Researcher: The target is a bacterial hotdog fold thioesterase.

Target sequence: TRIGEDELEATMPVDHRTHQPFGLLHGGASVVLAETLGSVAGYLCTEGEQKVVGLEVNANHIRSVRSGRVRGVCRALHAGSRHQVWRIDILDEQGRLCCSSRLTTAVV

Starting minibinder sequence: QSLFDREGIIELILRRRRGGRLSKKHSAEEAAAFAKENAKSFIKNGDDFEVRVEEDDDYITIYIYFDPAAALQ

The predicted pose of the binder on its target:
Amino acid sequence: TRIGEDELEATMPVDHRTHQPFGLLHGGASVVLAETLGSVAGYLCTEGEQKVVGLEVNANHIRSVRSGRVRGVCRALHAGSRHQVWRIDILDEQGRLCCSSRLTTAVV
Amino acid sequence: QSLFDREGIIELILRRRRGGRLSKKHSAEEAAAFAKENAKSFIKNGDDFEVRVEEDDDYITIYIYFDPAAALQ
């Protein structure tokens, strides 16, 4: 699947390693994937010795996933000199939205 | 708490477009190093990481593998 020129994507398995106790993808695992994507994207926008830190992450869990893999796609909603806001959509193998997330990062 | 268990290989595949905004300021190796360190903050048994970088005409791809069994062989 093609991604845009300013996007970052990642995939993660859905199995016992990422399940919550009842065999569905743990919401926390989805947040970890989203935060990873946004943090890496934020870093990739820095220059020199600048560093990036996360200020806030949120997530809405839309659809349960039991198996296979999920794919997160991260793009900038705002890419300022001091702050960036990232949108991360986590999709199942059929392209259905499973988690919608935003991450705010700051350059320090 | 880490959400990724030590059983078997866990694979995180990070991909970005060549020539795009996310590819201009940092080498693939710098990006991989940051992604590895970032993953350690979230993933159980974070000392057992392998990283591989691949580039093709369209994408720069970073594979992060969590395979403690490979470290024991």

Modeller: All structures and binding effects discussed here are computed predictions, not measurements.

Researcher: Would you keep the binder's R15->M substitution or drop it?

Modeller: Either way; predicted binding doesn't shift. On the binder's first strand, arginine makes a salt bridge and a backbone hydrogen bond with target E9. Methionine loses both and only grazes target I3 and L8. New packing elsewhere, including binder F66 against target V32, may compensate. R15 stays.

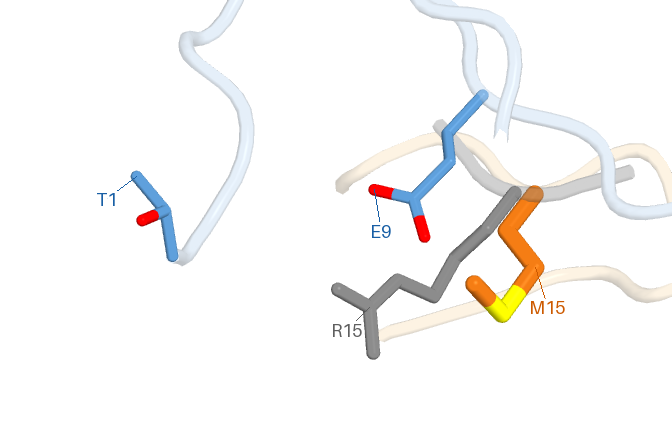
R15->M near target T1 and E9, with the old side chain gray, the new one orange and target residues blue. Here and below, any dashes link polar atoms that lie close in one sampled model; the text goes by what most predictions agree on, which may be fewer bonds.

Researcher: Does E30->Q disrupt association with the target?

Modeller: Yes, association is predicted to weaken. This first-helix position only brushes target Y43, with or without its charge. Binder K25 loses a hydrogen bond to the backbone of target C45, but the local contacts don't explain the decline.

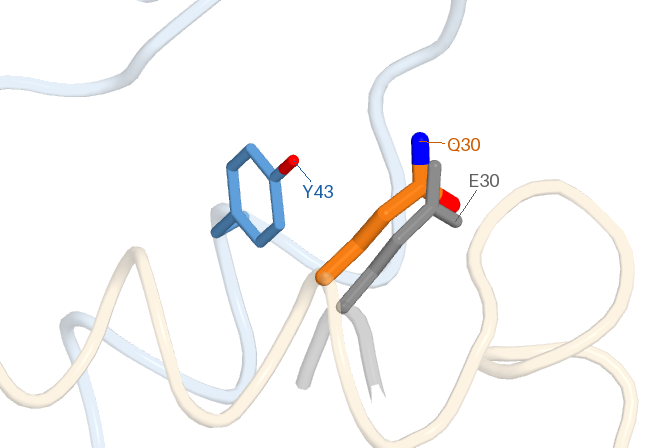
E30->Q beside target Y43.

Researcher: Is A31->T worth synthesizing for tighter binding?

Modeller: Likely yes; modelled binding improves. Alanine on the first helix hardly reaches target Y43 and L44, whereas the larger threonine rests against L44, perhaps filling a small gap. Binder L12 and L14 also gain contact with target L33 and L37, respectively. T31 joins the working design.

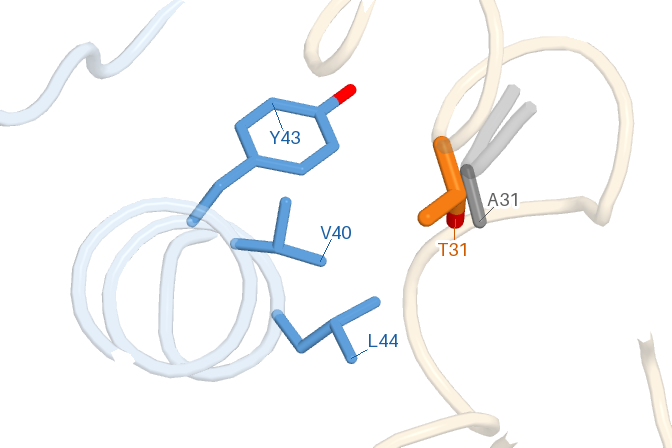
A31->T with target V40, Y43 and L44.

Researcher: Does I9->P with A71->L cost us any binding?

Modeller: Yes, some predicted binding is lost. Both sit in binder loops. Proline keeps the backbone hydrogen bond to target R17, and leucine reaches target V32 where alanine had no stable partner. However, the packing on target L33 and L37 disappears. This mutant alone can't separate the two substitutions.

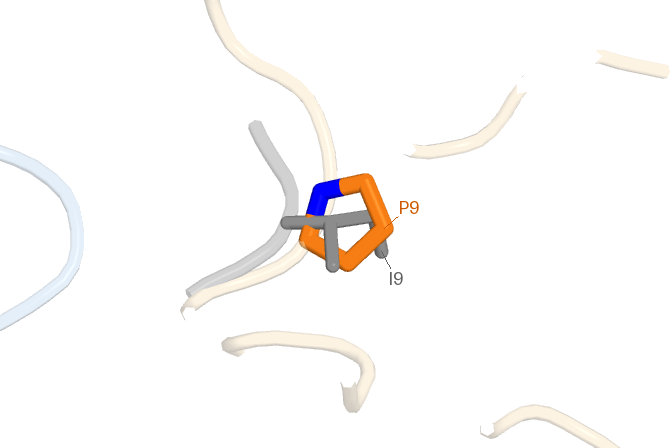
I9->P, with no target residue near enough to show.

Researcher: I'm deciding whether to order H26->Y with F34->W. Does it bind better or worse than the working design?

Modeller: Worse; computed binding drops. The binder's loop histidine hydrogen-bonds to target Y43 and T46, including their backbones, while tyrosine keeps only a bond to T46. On the first helix, tryptophan covers the same target residues as phenylalanine: S39, V40, Y43 and V52. Binder K25 also loses its salt bridge to target E47. Either larger ring could be responsible.

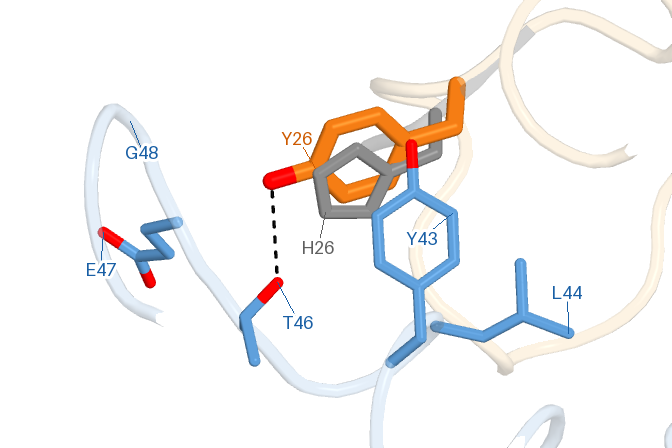
H26->Y among target Y43, L44, T46 and E47.

Researcher: Tag A71->L alone as better, worse or tie.

Modeller: A predicted tie, so A71 stays. Neither side chain holds a lasting target contact from this loop. That suggests the earlier pair suffered from proline, which restricts the backbone, or from the combination.

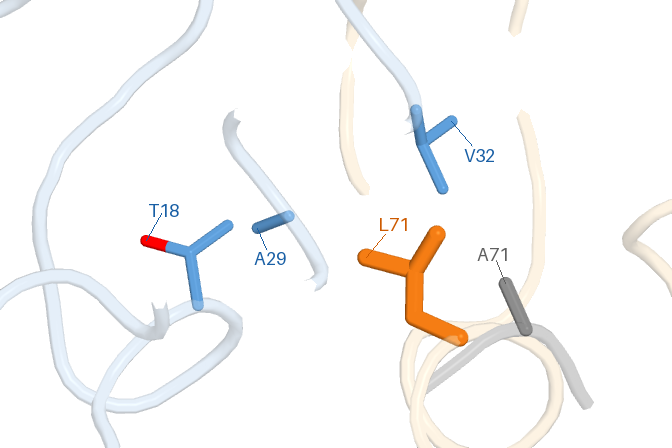
A71->L near target T18, A29 and V32.

Researcher: Would you keep or drop L14->G with K25->F?

Modeller: Drop it; predicted binding suffers badly. Binder strand residue L14 lies against target L37 and V40, and loop residue K25 pairs with target E47. The mutant has no reliable placement, so its contacts are unknown. Glycine removes a hydrophobic side chain and tends to loosen strands, while phenylalanine cannot form the salt bridge. Either could hurt.

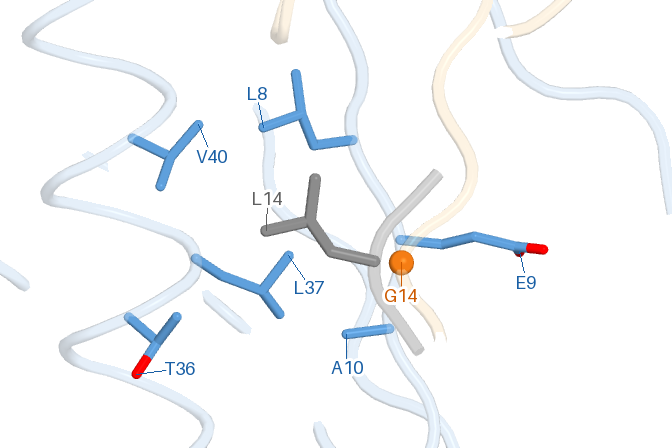
L14->G laid onto the earlier design's pose, near target L8, A10, L37 and V40.

Researcher: Does A35->K with F42->N disrupt association?

Modeller: Yes, severely, in the prediction. On the binder's first helix, A35 just skims target V40, and F42 rests on target V32 and E35. No trustworthy bound arrangement emerges for the mutant. Lysine may crowd a charge into a tight space, or asparagine may be too polar to cover V32.

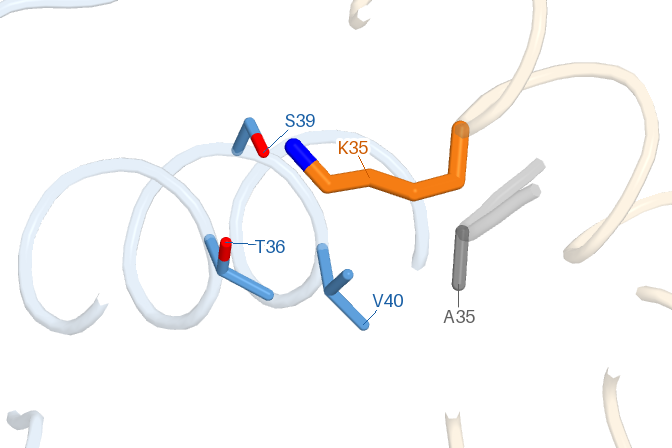
A35->K with target T36, S39 and V40.

Researcher: Is R17->K worth making for tighter binding?

Modeller: No, it is expected to bind worse. The binder's first-strand arginine lies against target E5, while lysine finds no steady partner. Binder L12 also loses target L33 and T36. Since the charge is retained, arginine's reach or broad tip may be what matters.

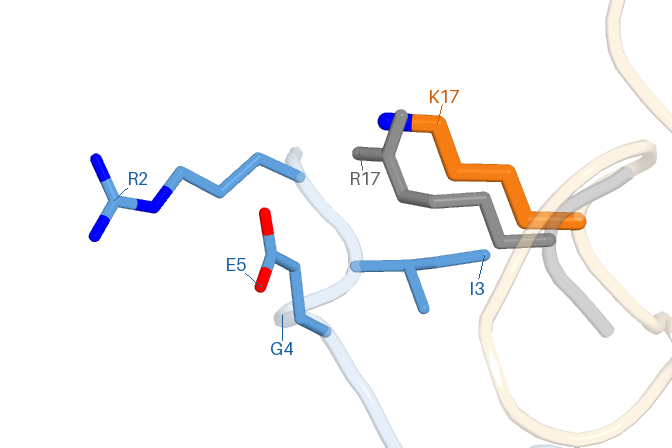
Binder R17->K near target R2, I3, G4 and E5.

Researcher: Does F42->I with F49->V cost us anything?

Modeller: No, it brings a large predicted gain, and both enter the working design. Isoleucine meets target V32 and E35 as phenylalanine did, and binder loop position 49 has no stable target contact before or after. Binder R17 gains a backbone hydrogen bond with target E7, extending the strand pairing. The smaller side chains may let the binder settle better, but neither can be credited alone.

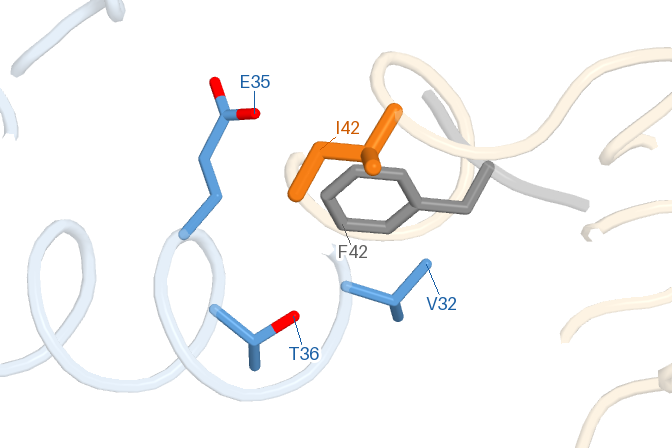
F42->I with target V32, E35 and T36.

Researcher: If I order L22->F with A71->F, should I expect better or worse binding?

Modeller: Neither; it is predicted to be about the same. Binder L22 touches target I3, E7 and L44, while F22 spreads over a wider patch including L8, L44 and W86. Binder F71 covers target H26, G28, A29 and V32, where alanine only grazed V32. The loss of binder R17's backbone bond to target E7 may offset this extra loop packing. Neither is carried forward.

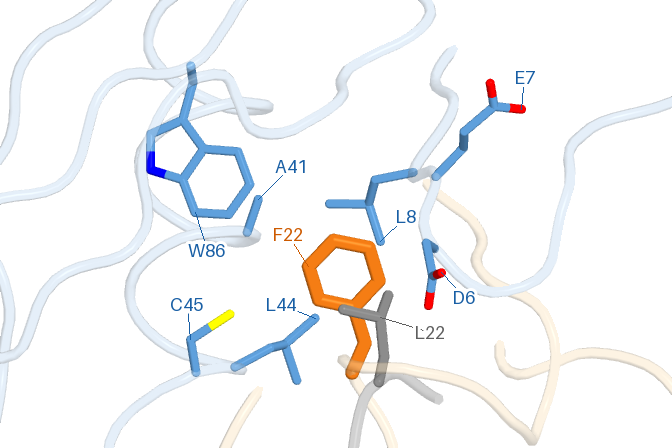
L22->F among target E7, L8, L44 and W86.

Researcher: Is E11->V better, worse or a tie?

Modeller: A computed tie. In the working design, this strand glutamate only skims target T11, M12, P13 and R69. Valine is similarly peripheral, so the charge appears to add little. Binder E11 stays.

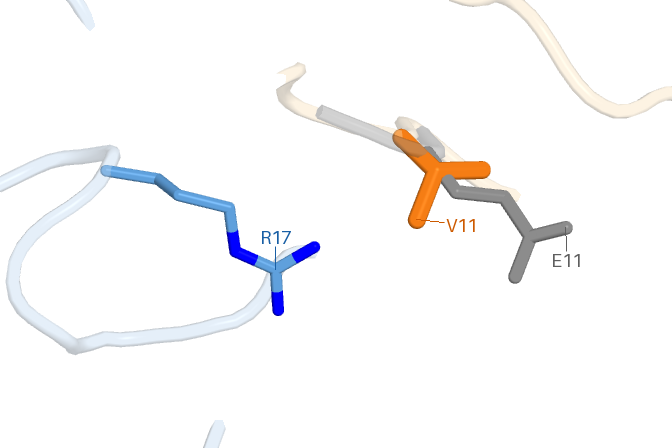
E11->V near target R17.

Researcher: Keep or drop I10->R with L12->Q?

Modeller: Drop it; modelled binding falls sharply. On the first strand, binder I10 sits against target P13, R17 and T18. Arginine gains a salt bridge to target D15 but brings its positive charge close to target R17. Glutamine still meets target L33, though a polar amide probably suits it less than leucine does. The salt bridge to target E9 and binder R17's backbone bond to target E7 also go. Either substitution could contribute.

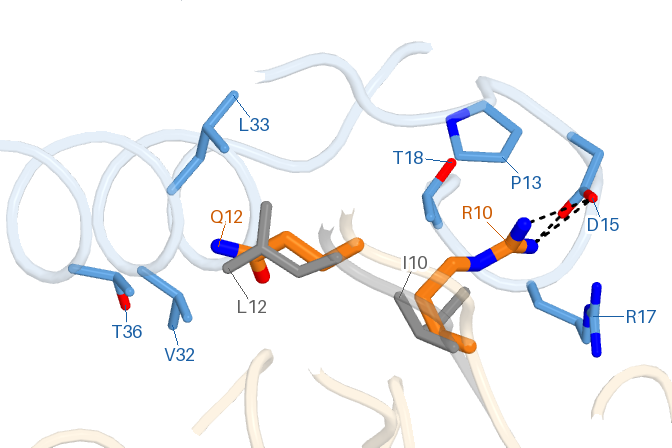
I10->R and L12->Q with target P13, D15, R17 and L33.

Researcher: Does L22->V disrupt association?

Modeller: Yes, predicted association weakens. The binder's loop leucine reaches target I3, E7 and L44, but valine merely brushes target D6. The binder shifts, rearranging its first-strand contacts. Since phenylalanine was tolerated here in a paired mutant, valine may simply be too short.

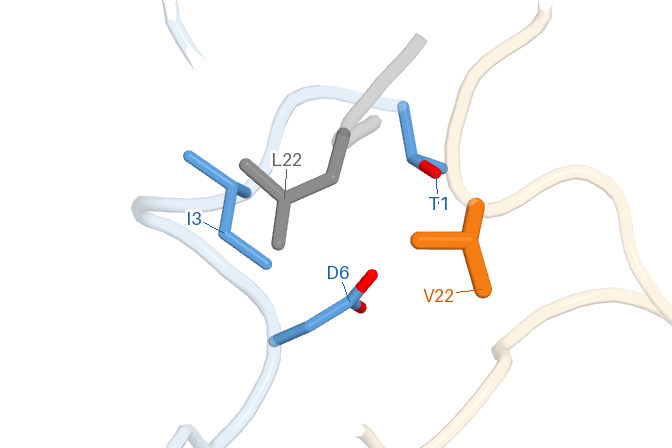
L22->V near target T1, I3 and D6, with the old binder laid onto the new pose.

Researcher: Is P68->W worth synthesizing to tighten binding?

Modeller: Probably not; computed binding looks unchanged. The binder's loop proline touches target R17, whereas tryptophan covers target T18, H26, G28, A29 and V32. Binder L72 loses its hold on target G28 and A29, so one side chain seems to replace another. P68 stays.

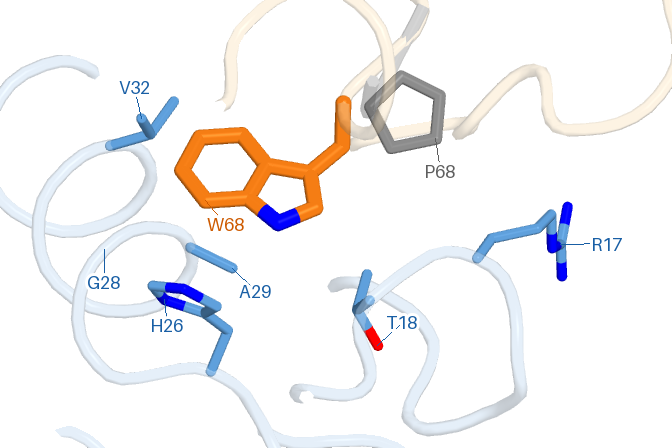
P68->W with target R17, T18, H26, G28, A29 and V32.

Researcher: Does I13->Y cost any binding?

Modeller: No cost; predicted binding holds. Binder I13 makes a backbone hydrogen bond with target T11. With tyrosine, the binder shifts, that bond moves to target E9, and the residue lies against E9 and T11. This looks like an alternative strand alignment with no net advantage, so I13 stays.

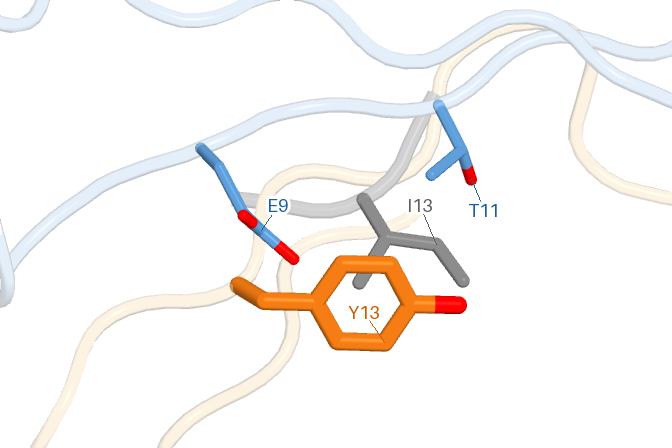
I13->Y beside target E9 and T11, with the old binder laid onto the new pose.

Researcher: I'm considering ordering N38->L. Does it bind better or worse than the working design?

Modeller: Worse; expected binding drops. Asparagine on the binder's first helix hydrogen-bonds to target S39. Leucine presses against target T36 and S39, but its side chain cannot make that bond. Binder R17 also loses its pairing with target E7. The added packing apparently doesn't repay these losses.

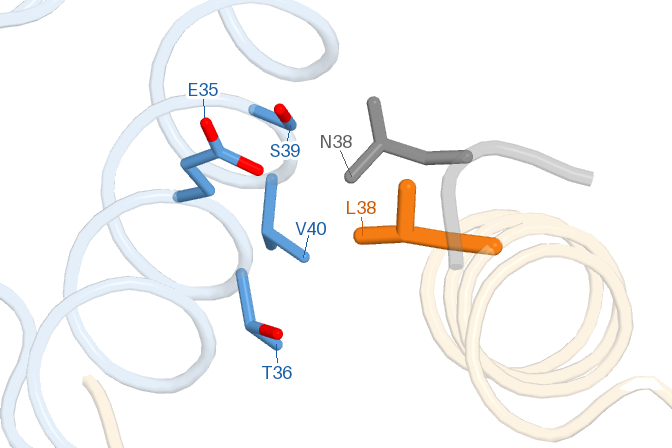
N38->L with target E35, T36, S39 and V40.

Researcher: Which design comes out best overall?

Modeller: The one carrying A31->T, F42->I and F49->V. It is predicted to bind far better than the start, and its interface is modelled with confidence.

Final sequence: QSLFDREGIIELILRRRRGGRLSKKHSAEETAAFAKENAKSIIKNGDDVEVRVEEDDDYITIYIYFDPAAALQ

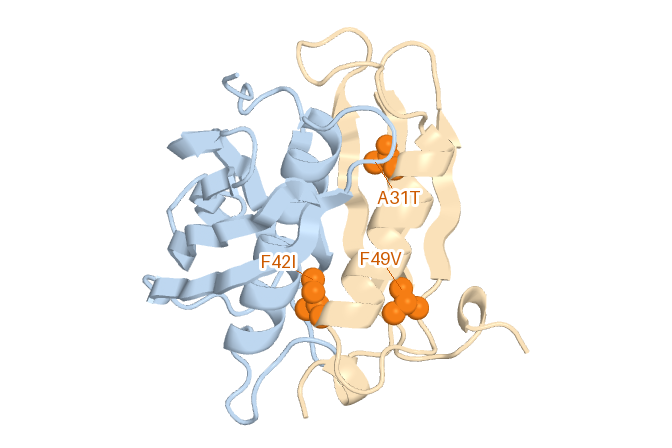
The final complex, with the target pale blue, the binder pale orange and the side chains that differ from the start as orange spheres.

Researcher: What does this target want from a binder?

Modeller: The predictions favor a binder strand whose backbone at positions 13, 15 and 17 pairs with target T11, E9 and E7. They prefer arginine to lysine at binder 17 and, judging from paired substitutions, hydrophobic side chains at 10, 12 and 14.

On the binder's first helix, they favor T31 against target Y43 and L44, and a hydrogen-bonding N38 facing target S39. Binder F34 covers the patch around target V40, and I42, favored together with V49, covers target V32. In the binder's loop, the best design has a hydrophobic residue at 22 long enough to reach target L44, K25 opposite target E47, and H26 bonding to target Y43 and T46.

The predictions discourage shortening binder L22, replacing N38 with leucine, or changing E30 to glutamine. Paired mutants also caution against proline at 9, glycine at 14, larger rings at 26 and 34, and polar or charged residues on the binder's hydrophobic contacts. Extra bulk at binder 68 or 71 can cover more of the target without improving predicted binding.